A binder for this site on CbiX, a cobalamin biosynthesis protein from Hydrogenophilus, faces a mixed chemical problem. Aromatic and aliphatic side chains on the target's helices lie beside loops that present charges and backbone polar groups. Covering the oily parts can pay well, but a polar group buried along the way needs a partner to replace the water it loses.

The target sequence: MTATNHTAPHPEPTPRRALVLFAHGARNPEWAEPLRYAQSVLSERLPDHTVTVAFLEFLSPTLTEAVMELAPTHSEIVIVPWFVAEGGHLQRDLPQLVNNLATRYPAVQFSCFPPIGTLEPVIRAIADAVVATLSAS

The starting design, a 63-residue minibinder with three helices: SSEFRKAIIRLAKAFVKEIKKAKKKGNKKRAKRLIRDFNYIFFLFISDPKIEDSLDKLKKEVK

Predicted starting complex, target first:
């Protein structure tokens, strides 16, 4: 008598979380190098996340393109805005863009960090770099 | 805003000045660190085409 395990076993989906480092983009692609470095660091430190980058303009993928690639295989997408709050309409419009994506992909739970430039440890690190620069002059 | 943009470019120029000084003194370790910090910090502000143009020129000065 064969055990019936083979009649029921489906691959148990492991919920997959994705982290999207979202930046404005730049006409000079070399400006994306810091973001790709951050992606590599976060991928190493968060092996249970898919870490990708996305851009508003000039560089691929766009946020919509990145989400389209992730949504079939991820149940949670966390967006990390990789900018300072300057620029008004991007800060204002990102929540609406995220809400539109959530409507399109209802099986995916979306969340969005505050812009990384507003996080206290980031502000401290920038200030430290400024101090280090000026104290040698 | 115009004032914010001017402040960002002023700070970027201060970094460039220190990078050039470090290179002139032969302090390669400091110059490399300052170039890295310049790239990481000022990428956060590239949402305005006028800021991008100015920063890109400064970035090319210190390569």
């Amino acid at each position: 008598m064969t055990a019936t395990n083979h009649t029921a076993p489906h691959p148990e989906p492991t919920p997959r979380r994705a982290l999207v480092l979202f930046a404005h983009g730049a006409r000079n692609p070399e400006w994306a190098e810091p973001l790709r470095y951050a992606q590599s660091v976060l991928s190493e430190r968060l092996p249970d996340h898919t870490v990708t980058v996305a851009f508003l303009e000039f560089l691929s993928p766009t946020l919509t393109e990145a989400v389209m690639e992730l949504a079939p295989t991820h149940s949670e997408i966390v967006i990390v805005p990789w900018f300072v709050a300057e620029g008004g309409h991007l800060q204002r419009d990102l929540p609406q863009l995220v809400n539109n994506l959530a409507t399109r992909y209802p099986a995916v739970q979306f969340s969005c960090f505050p812009p990384i430039g507003t996080l206290e440890p980031v502000i401290r690190a920038i200030a430290d770099a400024v101090v280090a620069t000026l104290s040698a002059s | 805003s115009s004032e914010f943009r001017k402040a960002i470019i002023r700070l970027a120029k201060a970094f460039v000045k220190e990078i050039k000084k470090a290179k002139k003194k032969g302090n390669k370790k400091r110059a490399k660190r300052l170039i890295r910090d310049f790239n990481y910090i000022f990428f956060l502000f590239i949402s305005d085409p006028k800021i991008e143009d100015s920063l890109d020129k400064l970035k090319k000065e210190v390569k």

Every structure and outcome here was computed, and none comes from a binding experiment. In each round a script mutated the running best, which was replaced only if the variant outranked it. Mutated positions always belong to the binder.

Round 1 changed F to E at position 4, F to S at 15, E to Y at 18 and L to Q at 34. F4 had rested against target E86, F15 against target V130 and T133, and both E18 and L34 against T133. The variant was less likely to bind, by the model, and was dropped. It had no reliable placement on the target. Three hydrophobic side chains had turned polar, which plausibly weakened both the interface and the binder's own core.

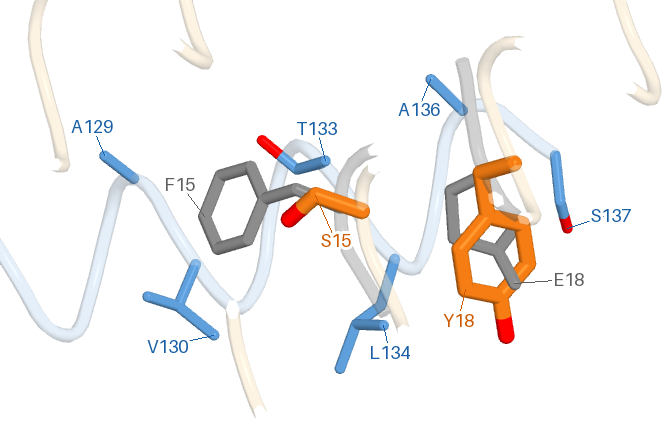
E to Y at position 18 and F to S at 15 near target V130, T133 and L134, with old side chains gray, new ones orange and target residues blue. Only one of the repeated predictions is pictured each time, with dashes for its possible hydrogen bonds; a bond that most other predictions lack is treated as absent in the text.

Round 2 tried F to Y at position 38, which lay against target W31, and E to W at 52. E52 had touched target A26 and R27, hydrogen bonded to the backbone of R27 and N28, and formed a salt bridge with R27. The pair was predicted to be deleterious, and the starting design stayed. The model could not settle on a complex, but tryptophan cannot accept hydrogen bonds as a carboxylate does, a likely cost beside this loop.

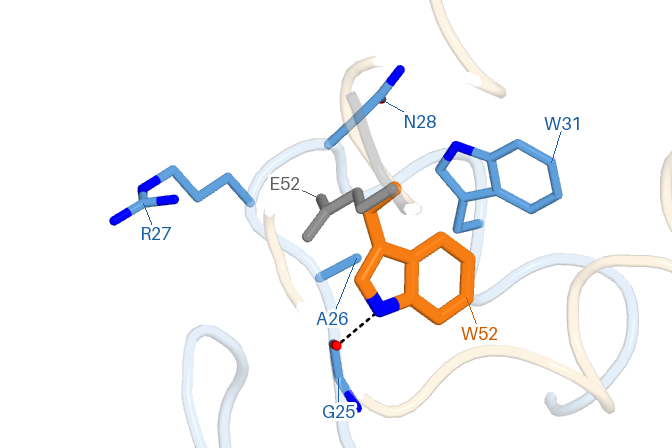
E to W at position 52 beside target A26, R27 and N28.

In round 3 came R to K at position 33, S to D at 47, E to S at 52 and L to V at 55. R33 had grazed target A132, S47 had met target H24, E52 had held the R27 loop, and L55 had leaned on target W31. By the model, this variant was far less likely to bind, and it was discarded. No dependable pose emerged. The shorter side chains at 52 and 55 may have fallen short of their partners.

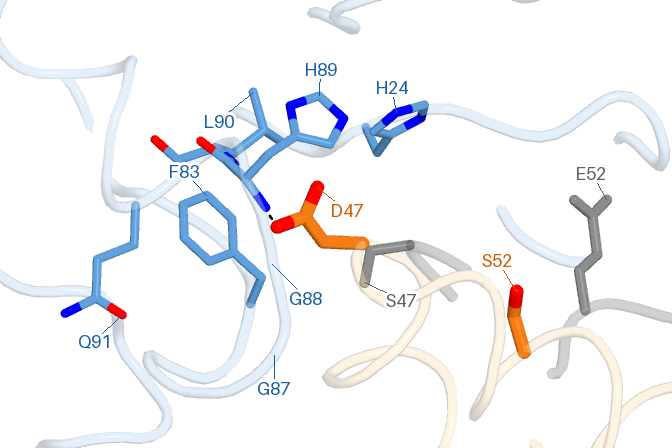
S to D at position 47 and E to S at 52, with target H24, F83 and G87 among the residues drawn.

Round 4 made F to L at position 43 and D to N at 56. F43 had sat among target A23, W31, L35 and W82, while D56 had hydrogen bonded to target N28. These mutations were predicted to be beneficial, giving a new running best. L43 kept W31, L35 and W82 and exchanged A23 for P34. N56 nestled against N28 and hydrogen bonded to both it and W31. Elsewhere, binder K59 reached target E30 and binder F15 lost target V130. Leucine may fit the hollow more easily than a rigid ring, and an amide can donate as well as accept hydrogen bonds, but the credit cannot be divided.

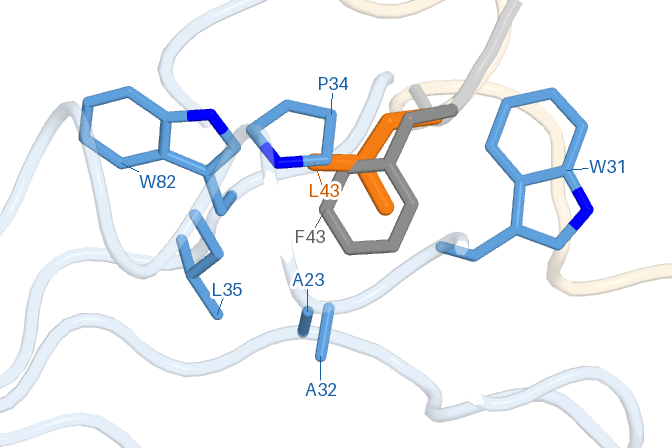
F to L at position 43 among target W31, P34, L35 and W82.

Round 5 combined L to D at position 34, next to target T133, with I to V at 41, next to target I126. The result was much less likely to bind, by the model, and was set aside. Its position on the target was uncertain. Burying a charge at 34 would be costly, and valine may have left a gap at 41.

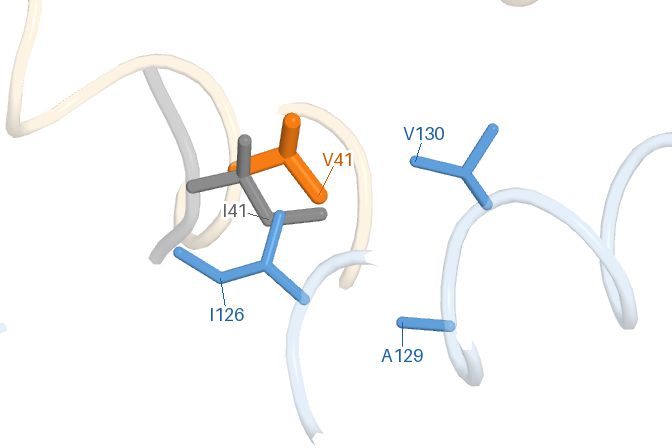
I to V at position 41 near target I126, A129 and V130.

Round 6 introduced N to I at position 27, a loop residue with no lasting target contact, and N to H at 56, the partner of target N28 and W31. The prediction was strongly deleterious, so neither was kept. No trustworthy complex was available to inspect. A histidine ring may not reproduce the amide's hydrogen bond geometry, though the binder's own loop could also have suffered.

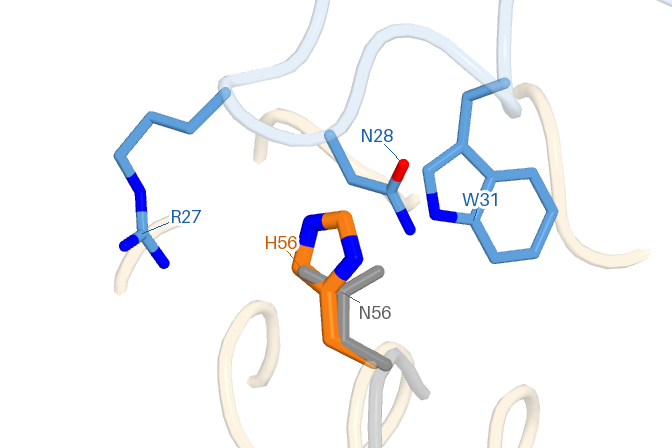
N to H at position 56 near target N28 and W31, with the variant laid onto the earlier design's pose.

Round 7 changed L to V at position 44, E to L at 52, D to N at 53 and L to A at 55. L44 had contacted target W82, F83 and I116, its backbone hydrogen bonding to that of V84. E52 and D53 had both formed salt bridges with target R27, and L55 had covered W31. The model rated this variant far less likely to bind, and it was rejected without a clear pose. It had shed two negative charges near the arginine and trimmed two hydrophobic contacts, and either loss might explain the result.

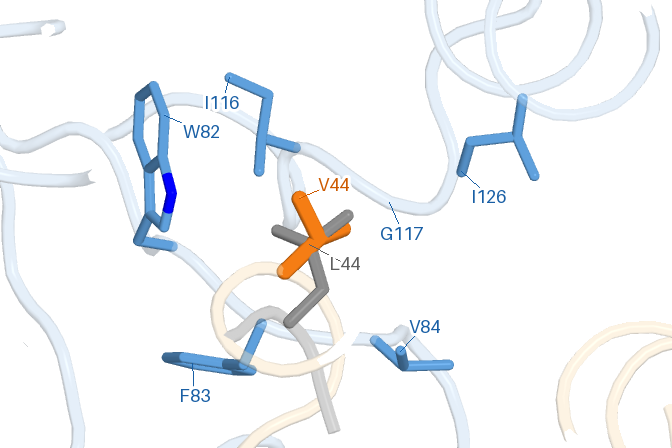
L to V at position 44 beside target W82, F83, V84 and I116.

Round 8 was a single mutation, Y to H at position 40, where the tyrosine had lain against target P34 and Y37. It was predicted to be beneficial and joined the running best. H40 kept the same neighbors, while binder F15 regained target V130 and binder R30 hydrogen bonded to the backbone of target A136. The gain belongs to this mutation, though its local contacts do not explain it. Perhaps the smaller ring let the binder seat a little differently.

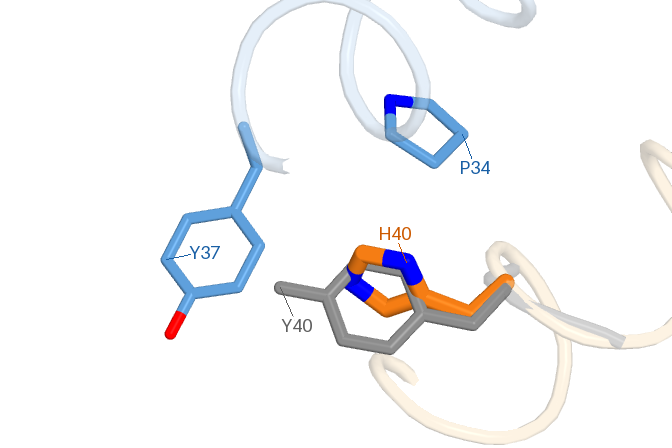
Y to H at position 40 against target P34 and Y37.

Round 9 paired I to F at position 46 with K to E at 59. I46 had touched target A26 and W31, and K59 target E30 and W31. Together they were predicted to be highly deleterious and went no further. The binding mode was unresolved, but a glutamate would be expected to repel E30, and phenylalanine may have crowded W31.

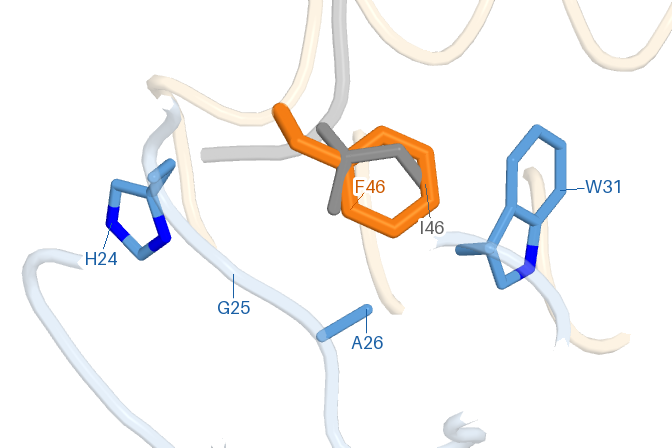
I to F at position 46 near target A26 and W31.

Round 10 returned to E to W at position 52, now with K to S at 59. The old residues had engaged the target's A26 to N28 loop and its E30 and W31, respectively. Binding became far less likely, by the model, and the running best stood. With no credible pose, the probable explanation is the loss of the carboxylate's hydrogen bonds, the lysine's reach and charge, or both.

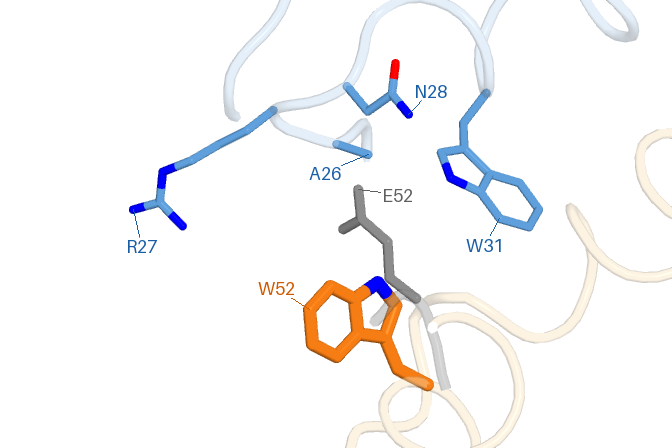
E to W at position 52 with target A26, R27, N28 and W31.

Round 11 brought N to Y at position 39, which had only brushed target W31 and P34, and N to L at 56, which had hydrogen bonded to target N28 and W31. This pair was predicted to be severely deleterious and was not retained. The model found no firm placement. Leucine is near asparagine in size but its side chain makes no hydrogen bonds, and tyrosine may have been too large for 39.

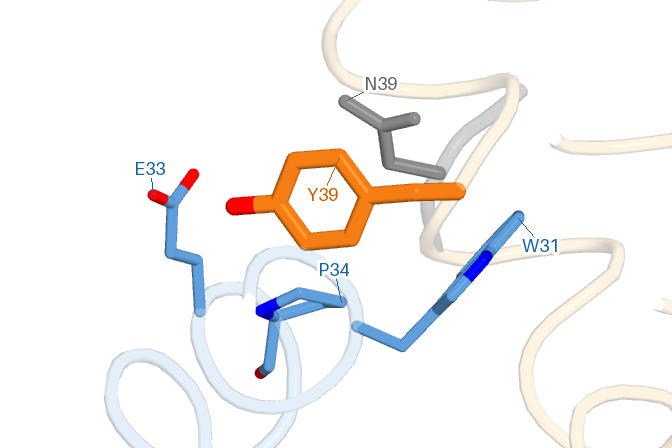
N to Y at position 39 near target W31, E33 and P34, with the variant laid onto the earlier design's pose.

Round 12 made R to F at position 36 and P to D at 49, neither of which had kept a steady contact with the target. The variant was more likely to bind, by the model, and became the running best. F36 met target Y37, D49 formed a salt bridge with target R27, and binder S47 gained a backbone hydrogen bond to target H24. Each mutation seems to have extended the interface with matching chemistry, ring against ring and acid against base, although neither was tested alone.

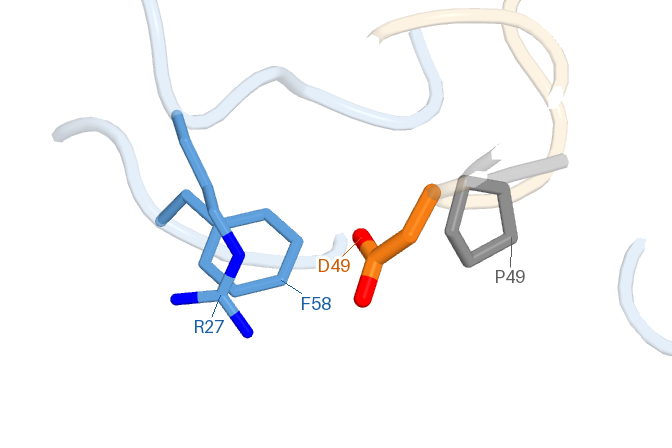
P to D at position 49 near target R27 and F58.

Round 13 tried A to K at position 14, in faint contact with target L134, and S to D at 47, the backbone partner of target H24. The effect was predicted to be about neutral, and the running best was unchanged. K14 lay against L134, and D47 preserved the H24 bond. Binder R30 also bonded to the backbone of target S135, and binder D37 settled against target A129. These added contacts apparently brought little net benefit.

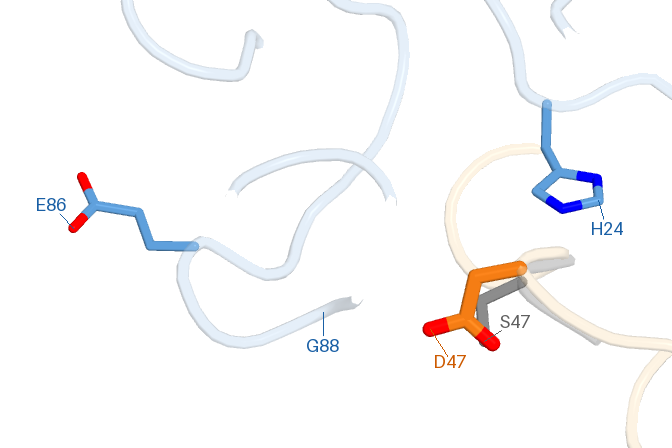
S to D at position 47 near target H24, E86 and G88.

Round 14 changed E to A at position 18, L to I at 34, D to T at 37 and S to D at 47. E18 and L34 had flanked target T133, D37 had skimmed target A129, and S47 had bonded to H24. The set was predicted to be beneficial, and all four mutations were carried forward. I34 kept T133 and D47 kept H24, while A18 and T37 touched T133 and A129 only lightly. Binder K59 gained a salt bridge with target E30. Removing two acids beside a largely nonpolar helix face may have eased its burial, but the contacts single out no cause.

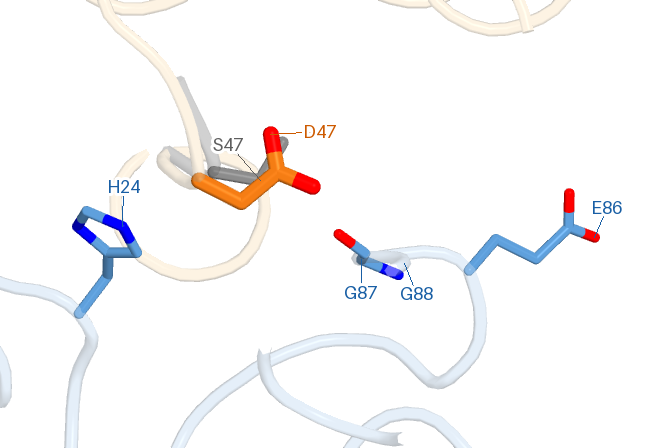
S to D at position 47 with target H24, E86, G87 and G88.

Round 15 combined F to L at position 42, which had rested on target W31, with N to H at 56, the partner of N28 and W31. The variant was far less likely to bind, by the model, and was abandoned. It yielded no convincing complex. Both mutations altered the surroundings of W31, and histidine at 56 had now appeared in two unfavorable pairs, which suggests the amide mattered.

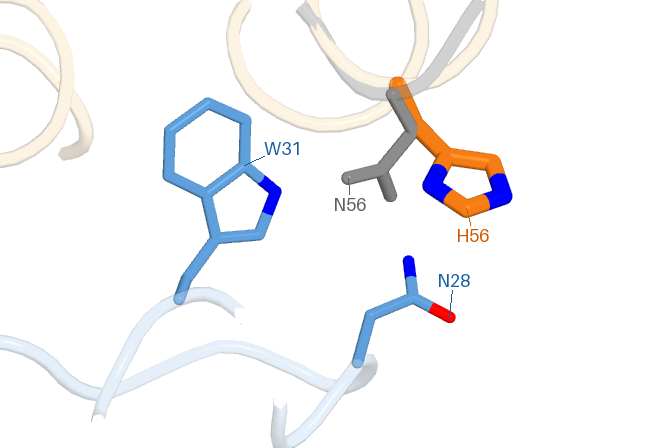
N to H at position 56 beside target N28 and W31.

Round 16 made L to V at position 43, then in contact with target W31, P34 and L35, and D to R at 47, still bonded to H24. A strongly deleterious prediction left the running best in place, and the variant's pose was indeterminate. Valine may be too short for the hollow and less suited to a helix, while arginine would bring bulk and positive charge toward target R27.

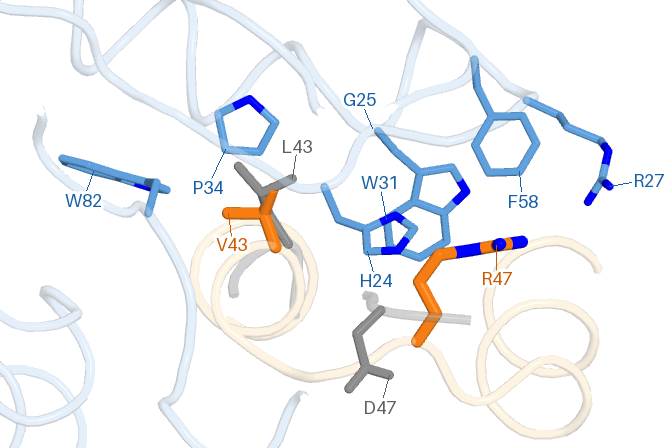
D to R at position 47 and L to V at 43, with target H24, R27, W31 and P34.

Round 17 tried N to F at position 39, on the fringe of target W31 and P34, and L to V at 44, which had engaged target W82, F83, V84 and I116. By the model, binding was much less likely, so both were dropped. No secure pose was found. As in rounds 11 and 7, a ring at 39 may have lacked room, and valine at 44 may have underfilled its site.

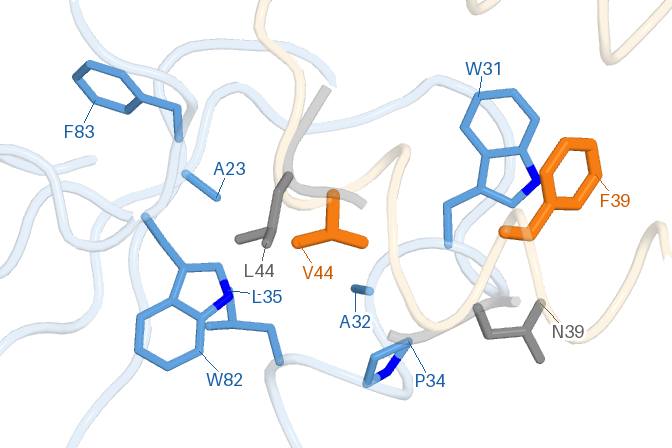
L to V at position 44 and N to F at 39, with target W31, P34, W82 and F83.

Round 18 changed F to L at position 42, I to Y at 46, E to L at 52 and K to H at 63. F42 and I46 had bordered target W31, E52 had held the R27 loop, and K63 had formed a salt bridge with target E30. The combination was predicted to be very deleterious and was rejected. The model could not place it with any certainty. It probably disturbed both the fit around W31 and the polar contacts nearby.

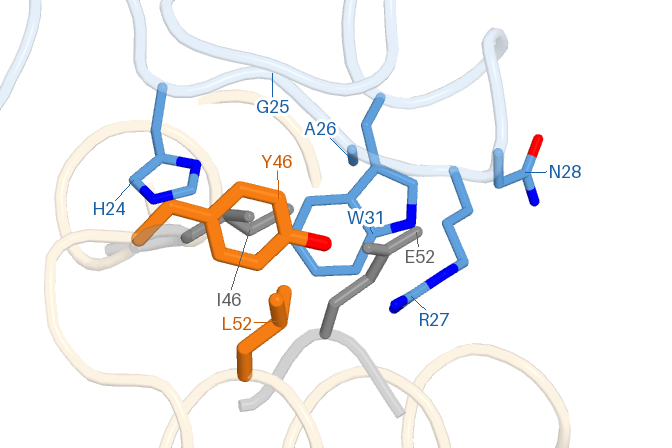
I to Y at position 46 and E to L at 52 near target A26, R27, N28 and W31.

The overall best was the design from round 14, which also carried the mutations of rounds 4, 8 and 12. It was far more likely to bind than the starting design, by the model, and its interface was predicted with confidence.

Its sequence: SSEFRKAIIRLAKAFVKAIKKAKKKGNKKRAKRIIFTFNHIFLLFIDDDKIEDSLNKLKKEVK

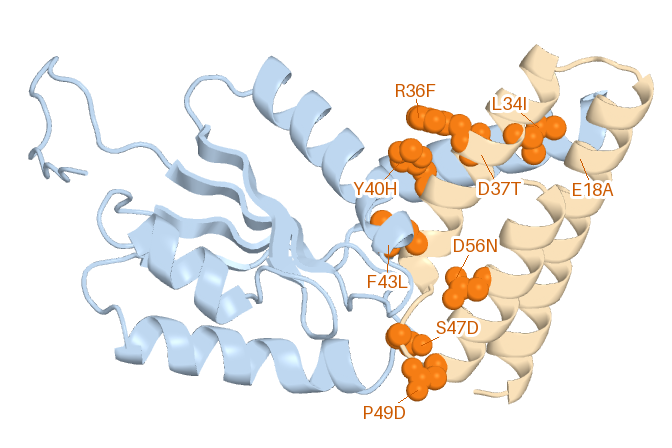
The whole final complex, with the target pale blue, the binder pale orange and side chains that differ from the start shown as orange spheres.

The predictions favor a binder that surrounds target W31 with closely fitted nonpolar side chains: F42, L43, I46 and L55. Binder L44 fills the neighboring patch at target W82, F83 and I116, and pairs its backbone with V84, against which F45 rests. Binder L11, F15 and I34 cover target V130 and T133. At target P34 and Y37, histidine was preferred to tyrosine at 40, the only preference shown by a lone mutation, and F36 adds an aromatic contact with Y37.

Around that center, the predictions favor matched polar groups: acids at 49 and 52 for the target's R27 loop, asparagine at 56 for N28 and W31, lysines at 59 and 63 for E30, and serine or aspartate at 47 for the backbone bond to H24. They argue against replacing E52, N56 or K59, shortening the leucines at 43, 44 and 55, swapping F42 for leucine, putting rings at 39 or 46, and making 34 polar. Each of those changes came with others, so these cautions are inferences from combinations.